# Mutating a minibinder against an archaeal metal-dependent transcriptional regulator

The target was a metal-dependent transcriptional regulator from Archaea.

Target sequence: MYMIKLTRGLEEYLEVLYKLKLKGKKVFRISEIARMTNVSMASVSSAIKRLHELGMVKYERYGYVELTKAGEKYAKKMYESEILIFKFLHEILGVSKNVALEDACKIEHDLSNETLEKLEKFIRKILGGNK

Starting binder: SKDYQEIEKVMQDFAQSDPKDPKVLREIIRRLRKILDKMGLGPDSKEGKALDRAEREVEEDPQMAALILVGVIILLLLKAKNQ

All structures and effects described here were computed, and none has been confirmed by experiment.

## Step 1: A15->K/R53->L

A15->K/R53->L was predicted to bind more weakly than the starting design, which remained the running best. Binder A15 had rested on target F122, with a backbone hydrogen bond to K125, and binder R53 had hydrogen-bonded to the backbone of target I92. Lysine may have crowded the first site, and leucine cannot donate that second bond, but the variant had no reliable placement from which to judge.

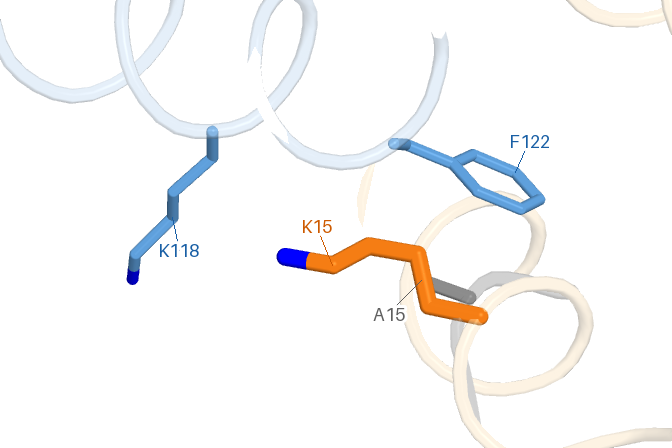
A15->K beside target K118 and F122, with the old side chain gray, the new one orange and target residues blue. These views use one predicted model apiece and draw its polar contacts as dashes; the text goes by what most predictions agree on, which may be fewer bonds.

## Step 2: V70->F/N82->Y

The predicted effect of V70->F/N82->Y on binding was unfavorable. Binder V70 in helix 4 had fitted among target F88, F122 and I123, whereas binder N82 only grazed target D110. I suspect there was too little room for a ring at 70, though with no dependable pose neither mutation could be singled out.

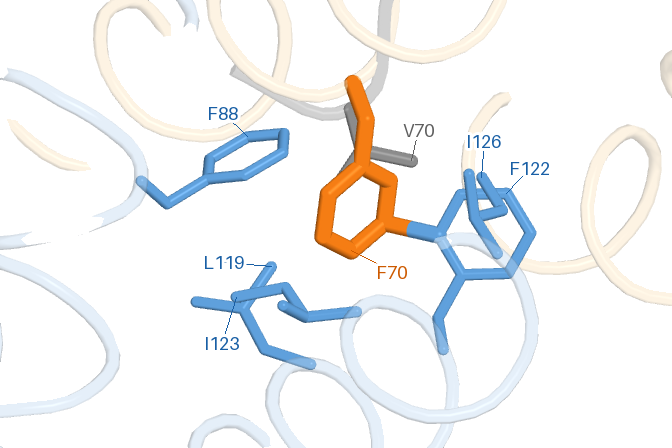
V70->F with target F88, L119, F122, I123 and I126.

## Step 3: L67->R/I74->M

Per the model, L67->R/I74->M probably enhanced recognition of the target, and it became the running best. Binder I74 had touched target F88, I107 and L119; methionine gave up I107 but reached I85 and I123, perhaps because an unbranched, flexible chain could thread further between the target's helices. Binder R67 kept the leucine's contacts with target F88 and I92 while losing I126 and L127. The gain belonged to the pair, and came despite the loss of binder K46's salt bridge to target D103.

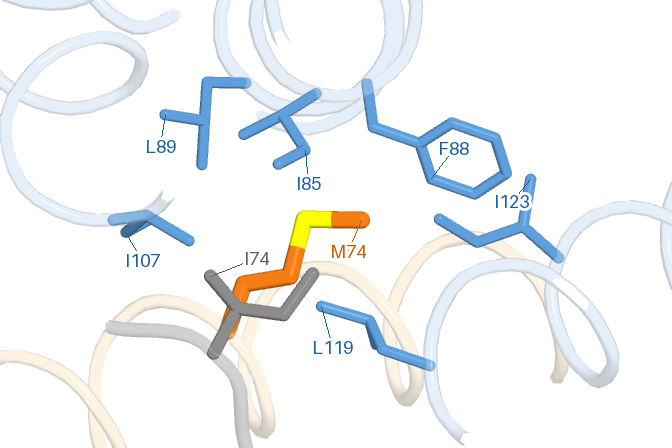
I74->M among target I85, F88, L89, I107, L119 and I123.

## Step 4: I28->V/I73->V

Against the running best, I28->V/I73->V was predicted to be stronger and was carried forward. Neither isoleucine had made steady contact with the target, nor did V28, but binder V73 now lay against target F122. In helix 1, binder E8 and Q12 picked up target K118, E8 through a salt bridge, while binder A15 and P19 lost contacts. Trimming the two side chains may have let the helices settle differently on the target.

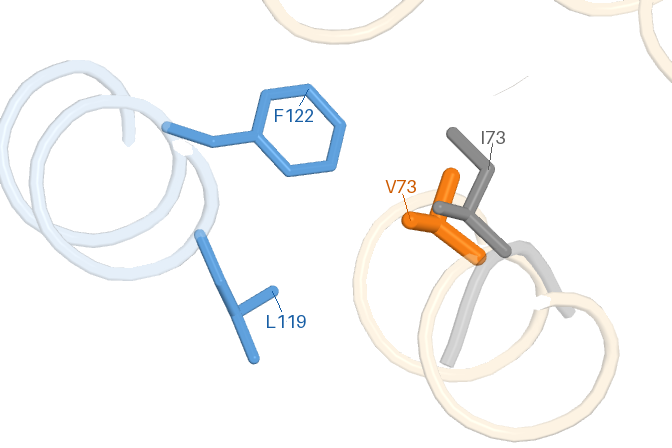
I73->V near target L119 and F122.

## Step 5: A15->N/M74->L

A15->N/M74->L had a strongly unfavorable effect on predicted binding. Binder N15 restored contacts with target F122 and K125, but leucine at 74 lost target F88 and I123 and picked up I107. Binder E8 and Q12 also let go of target K118. The branched leucine may have filled the pocket less well than methionine.

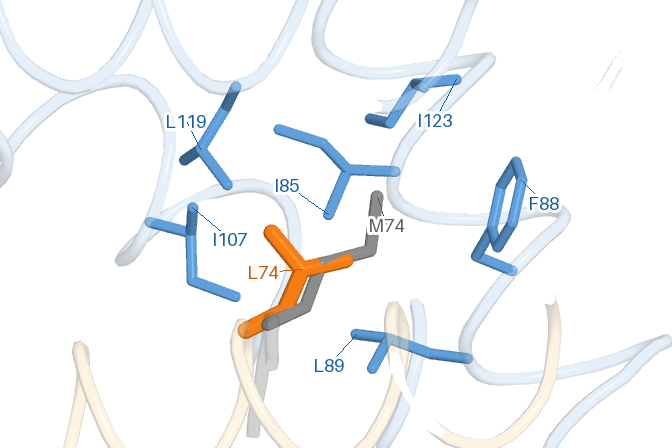
M74->L with target I85, F88, L89, I107, L119 and I123.

## Step 6: Q63->K/M74->L

In the model, Q63->K/M74->L greatly impaired recognition. Binder position 63 merely brushed the target with either side chain. Binder L74 again missed target F88 and I123, this time L89 too, and the salt bridge from binder E8 to target K118 again disappeared. Similar losses with two different partners pointed toward M74->L, although it was never tested alone.

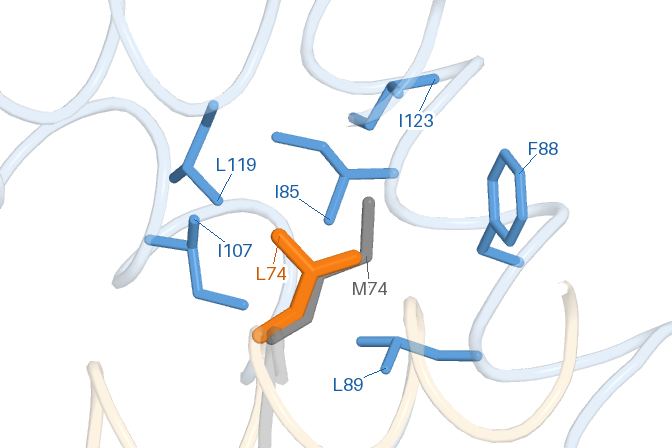
M74->L in this variant, among target I85, F88, L89, I107, L119 and I123.

## Step 7: Q63->T/M64->V

Q63->T/M64->V came out weaker than the running best in the prediction. Binder M64, early in helix 4, had leaned on target I92, and binder Q63 had grazed target I126. Neither replacement made steady contact. Both are shorter and beta-branched, so they may have lacked reach and suited the helix less well.

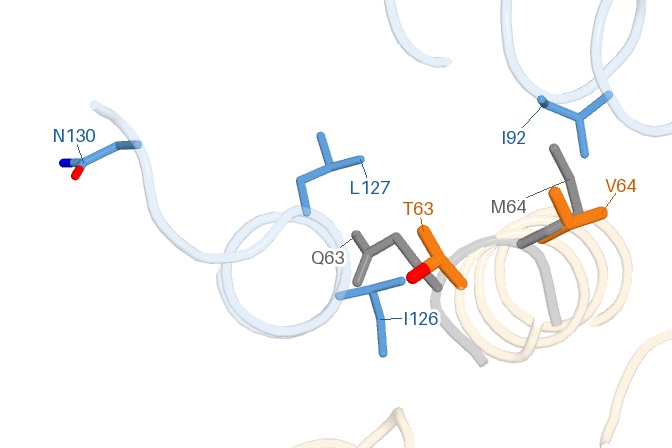
Q63->T/M64->V near target I92, I126, L127 and N130.

## Step 8: F14->I/R67->F

The computed effect of F14->I/R67->F on binding was essentially null, and the running best stood. Where binder R67 had touched only target F88, phenylalanine also covered I92, I126 and L127. Binder I14 kept target F122 but lost I126. The changes may have offset each other, or extra hydrophobic contact at 67 may have been worth little.

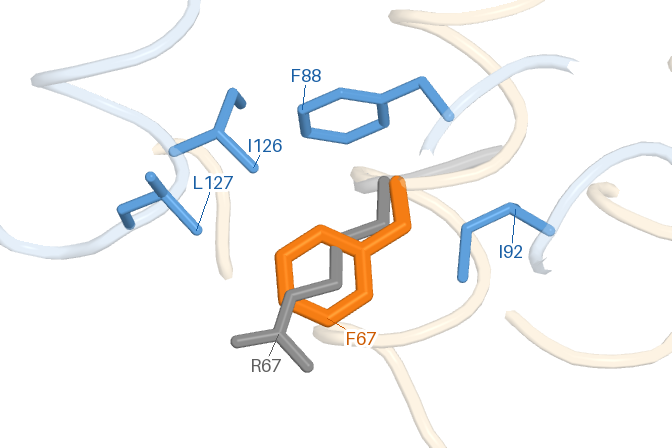
R67->F against target F88, I92, I126 and L127.

## Step 9: M11->I/L75->A

Per the model, M11->I/L75->A probably impaired recognition severely. Binder M11 had stretched across target K118, L119 and F122, and binder L75 had covered target L89 and L93. The variant could not be placed with confidence. Shortening both side chains plausibly weakened the packing from helices 1 and 4 at once.

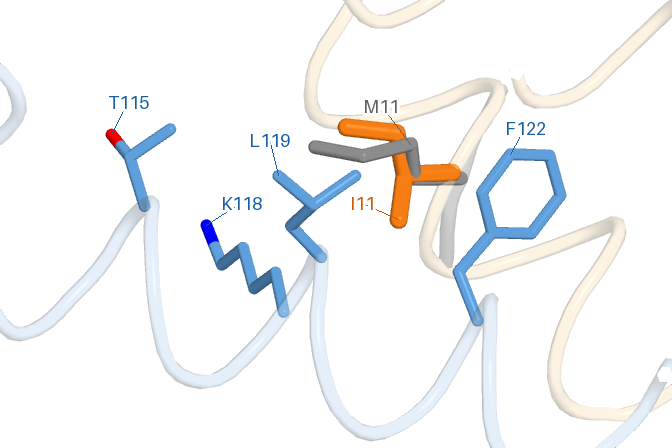
M11->I, with the variant laid onto the earlier design's pose, beside target T115, K118, L119 and F122.

## Step 10: P19->A/R53->H

P19->A/R53->H was predicted to be about equivalent to the running best and was not kept. Binder P19, in a loop, had rested on target K125, which alanine only skimmed. Histidine at binder 53 lost the hydrogen bond to the backbone of target I92. Both contacts therefore looked dispensable, making that bond an unlikely sole explanation for step 1.

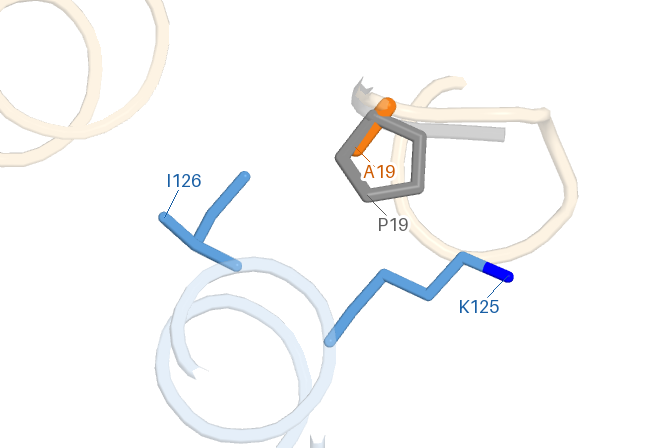
P19->A beside target K125 and I126.

## Step 11: F14->Y/R67->L

For F14->Y/R67->L, the modelled effect on binding was unfavorable. Binder L67 added target I92, I126 and L127 to F88, while binder Y14 kept target F122 and lost I126. Further away, binder Y4 and E8 lost contacts with target T115, and E8 its packing on K118. Those losses at the start of helix 1 may have outweighed the broader coverage at 67.

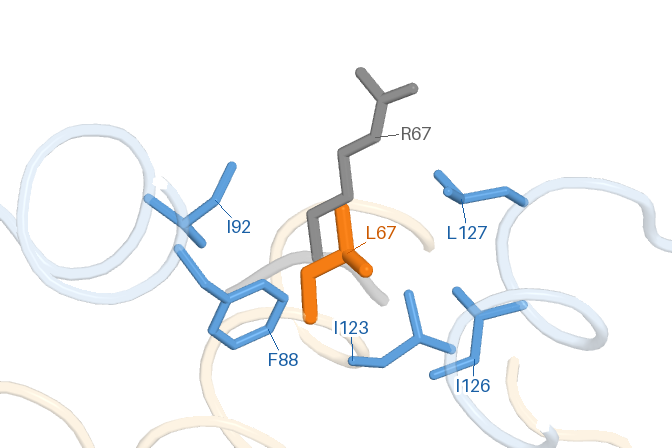
R67->L with target F88, I92, I123, I126 and L127.

## Step 12: R67->E/L77->V

The model suggested that R67->E/L77->V sharply impaired recognition. Binder E67 still touched target F88, but put a short acidic side chain beside a hydrophobic patch. Binder V77 touched target L119 instead of the leucine's L111 and T115, and binder Y4 also lost L111 and its hydrogen bond to T115. Either the charge reversal or the loosening around L111 could have been responsible.

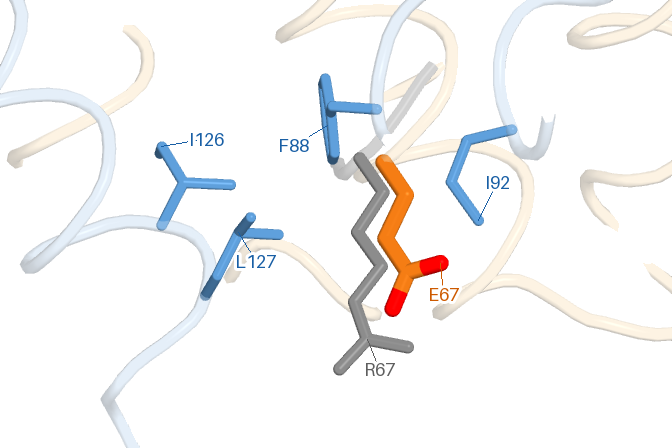
R67->E near target F88, I92, I126 and L127.

## Step 13: Q16->G/K46->R

Q16->G/K46->R was predicted to be stronger than the running best and replaced it. Binder K46 in helix 3 had scarcely reached target V95; arginine lay against it and hydrogen-bonded to the backbone of target L93. A long side chain with several donors suits such an exposed carbonyl at a helix end. Binder position 16 made no steady contact before or after, but glycine may have let the nearby loop adjust, since binder P19 and L25 both gained target I126.

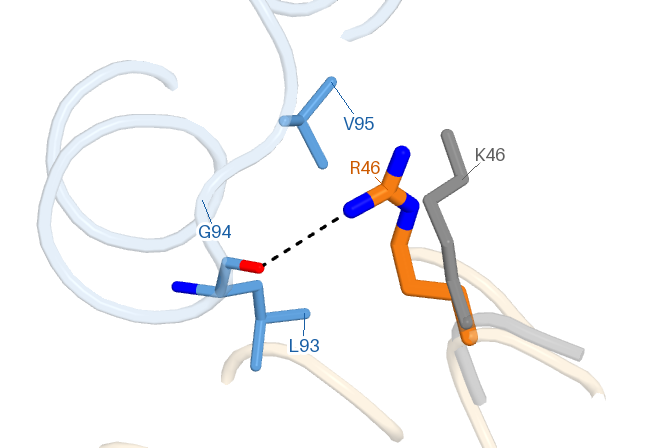
K46->R beside target L93, G94 and V95.

## Step 14: E8->I/R67->L

E8->I/R67->L was strongly unfavorable for predicted binding. Binder E8 had supplied a hydrogen bond to target T115 and a salt bridge to K118; isoleucine could make neither and barely reached T115. Binder L67 gained target I126 but gave up a hydrogen bond that arginine now made to the backbone of target K131. Trading polar anchors for hydrophobic side chains seemed a poor exchange here.

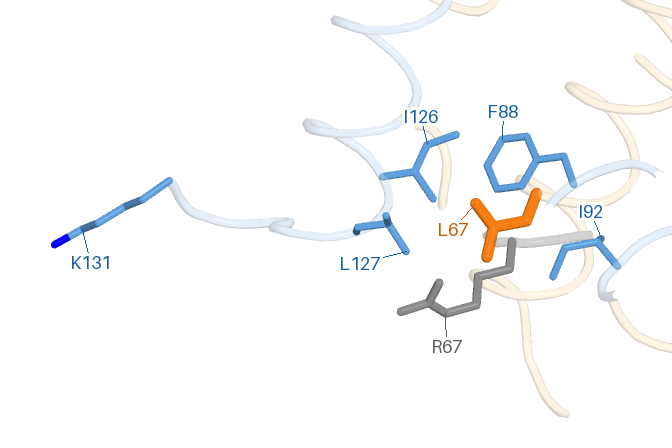
R67->L with target F88, I92, I126, L127 and K131.

## Step 15: M11->A/R67->L

According to the model, M11->A/R67->L probably impaired recognition to a large degree. Alanine at binder 11 lost the methionine's contacts with target K118, L119 and F122, and binder E8 lost its salt bridge to K118. Binder L67 made the same exchange as in step 14. Together with step 9, this suggested that position 11 needed a long side chain, though neither step isolated it.

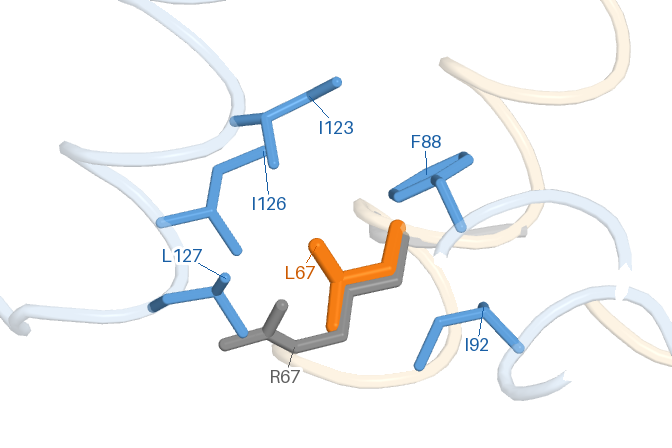
R67->L, with the old binder laid onto the new pose, beside target F88, I92, I123, I126 and L127.

## Step 16: F14->Y/M74->I

Relative to the running best, F14->Y/M74->I was computed to be weaker. Binder Y14 packed against target F122 and I126, where phenylalanine had by now only skimmed the surface. Binder I74 kept target F88 and L119 but exchanged I85 and L89 for I107, and binder Y4, E8 and M11 each lost a contact. This fitted a preference for methionine at 74, although tyrosine at 14 had also featured in the decline at step 11.

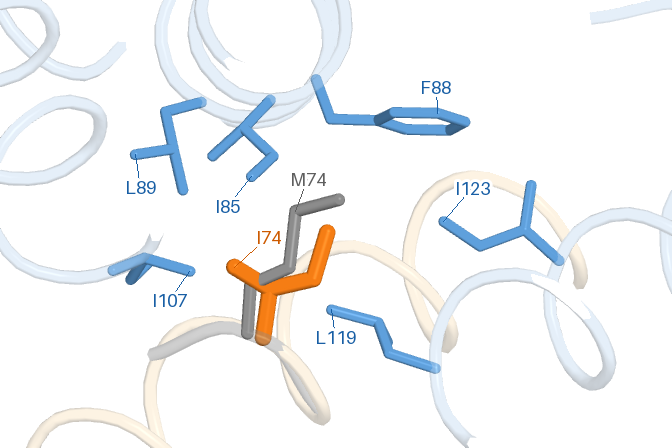
M74->I among target I85, F88, L89, I107, L119 and I123.

## Step 17: E8->D/V73->S

The predicted effect of E8->D/V73->S on binding was strongly unfavorable. Binder D8 kept the negative charge but, one methylene shorter, made neither the hydrogen bond to target T115 nor the salt bridge to K118. The small, polar serine at binder 73 lost target F122. Charge alone appeared insufficient at 8, though the lost packing at 73 may have contributed as much.

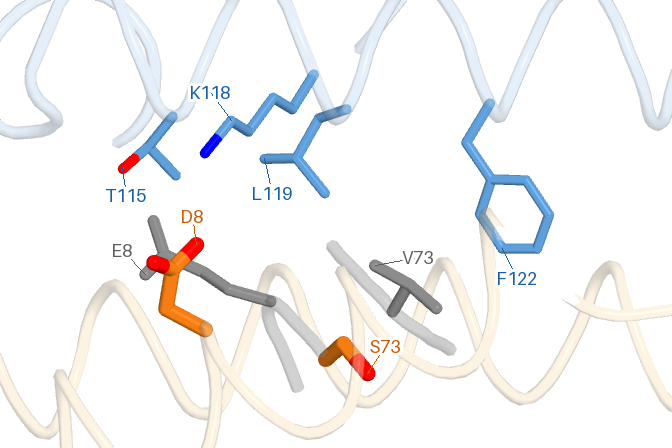
E8->D/V73->S with target T115, K118, L119 and F122.

## Step 18: A15->L/L78->D

Per the model, A15->L/L78->D probably damaged recognition badly. Binder A15 had only grazed target K125, whereas binder L78 had packed against target D103, K106 and I107. No trustworthy pose emerged. Aspartate at 78 would remove that packing and set a negative charge beside target D103, a plausible cause, though the bulkier leucine at 15 could not be excluded.

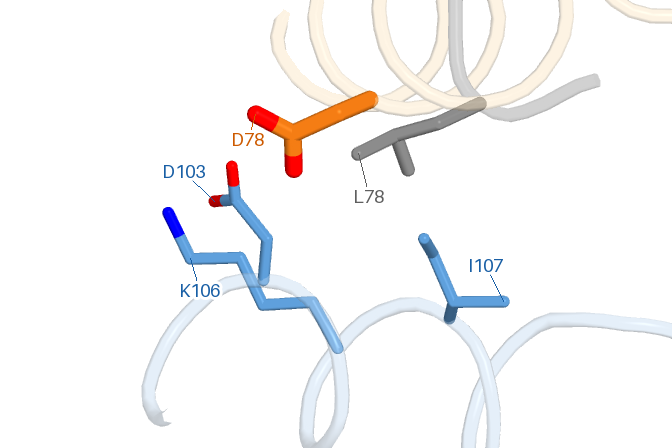
L78->D near target D103, K106 and I107.

## What the predictions favor

The best design was that of step 13, carrying Q16->G/I28->V/K46->R/L67->R/I73->V/I74->M. It had a confidently modelled interface and was predicted to bind far better than the start.

Final binder: SKDYQEIEKVMQDFAGSDPKDPKVLREVIRRLRKILDKMGLGPDSREGKALDRAEREVEEDPQMAARILVGVVMLLLLKAKNQ

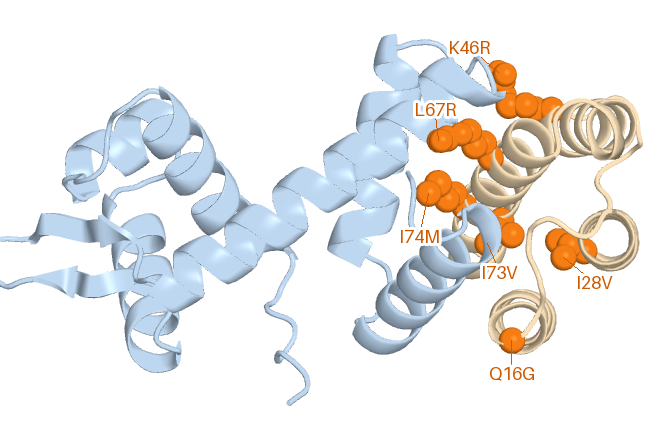
The whole final complex, with the target pale blue, the binder pale orange and side chains that differ from the start as orange spheres.

Because the mutations came in pairs, the preferences at single positions are inferences. The predictions favored a closely fitted hydrophobic face on binder helix 4. At its center, flexible M74 reached target I85, F88, L89 and L119, flanked by compact V70 and V73 against F122. Binder M64 covered target I92, and the leucines at 75, 77 and 78 covered target L93, L111 and I107 respectively. From helix 1, the long side chain of M11 spanned target K118, L119 and F122.

Around that core, the predictions favored polar side chains with enough reach: binder E8 to target T115 and K118, Y4 to T115, and the arginines at 46 and 67 to the backbone of target L93 and K131. Binder positions 19 and 53 appeared more tolerant.

They argued against branching at binder 74, a ring at 70, larger residues at 15, acids at 67 or 78, and shortening 8, 11, 64, 75 or 77. Broader hydrophobic contact at 67 never brought a predicted gain, and variants that loosened the hold of helix 1 on target T115 and K118 repeatedly fared worse.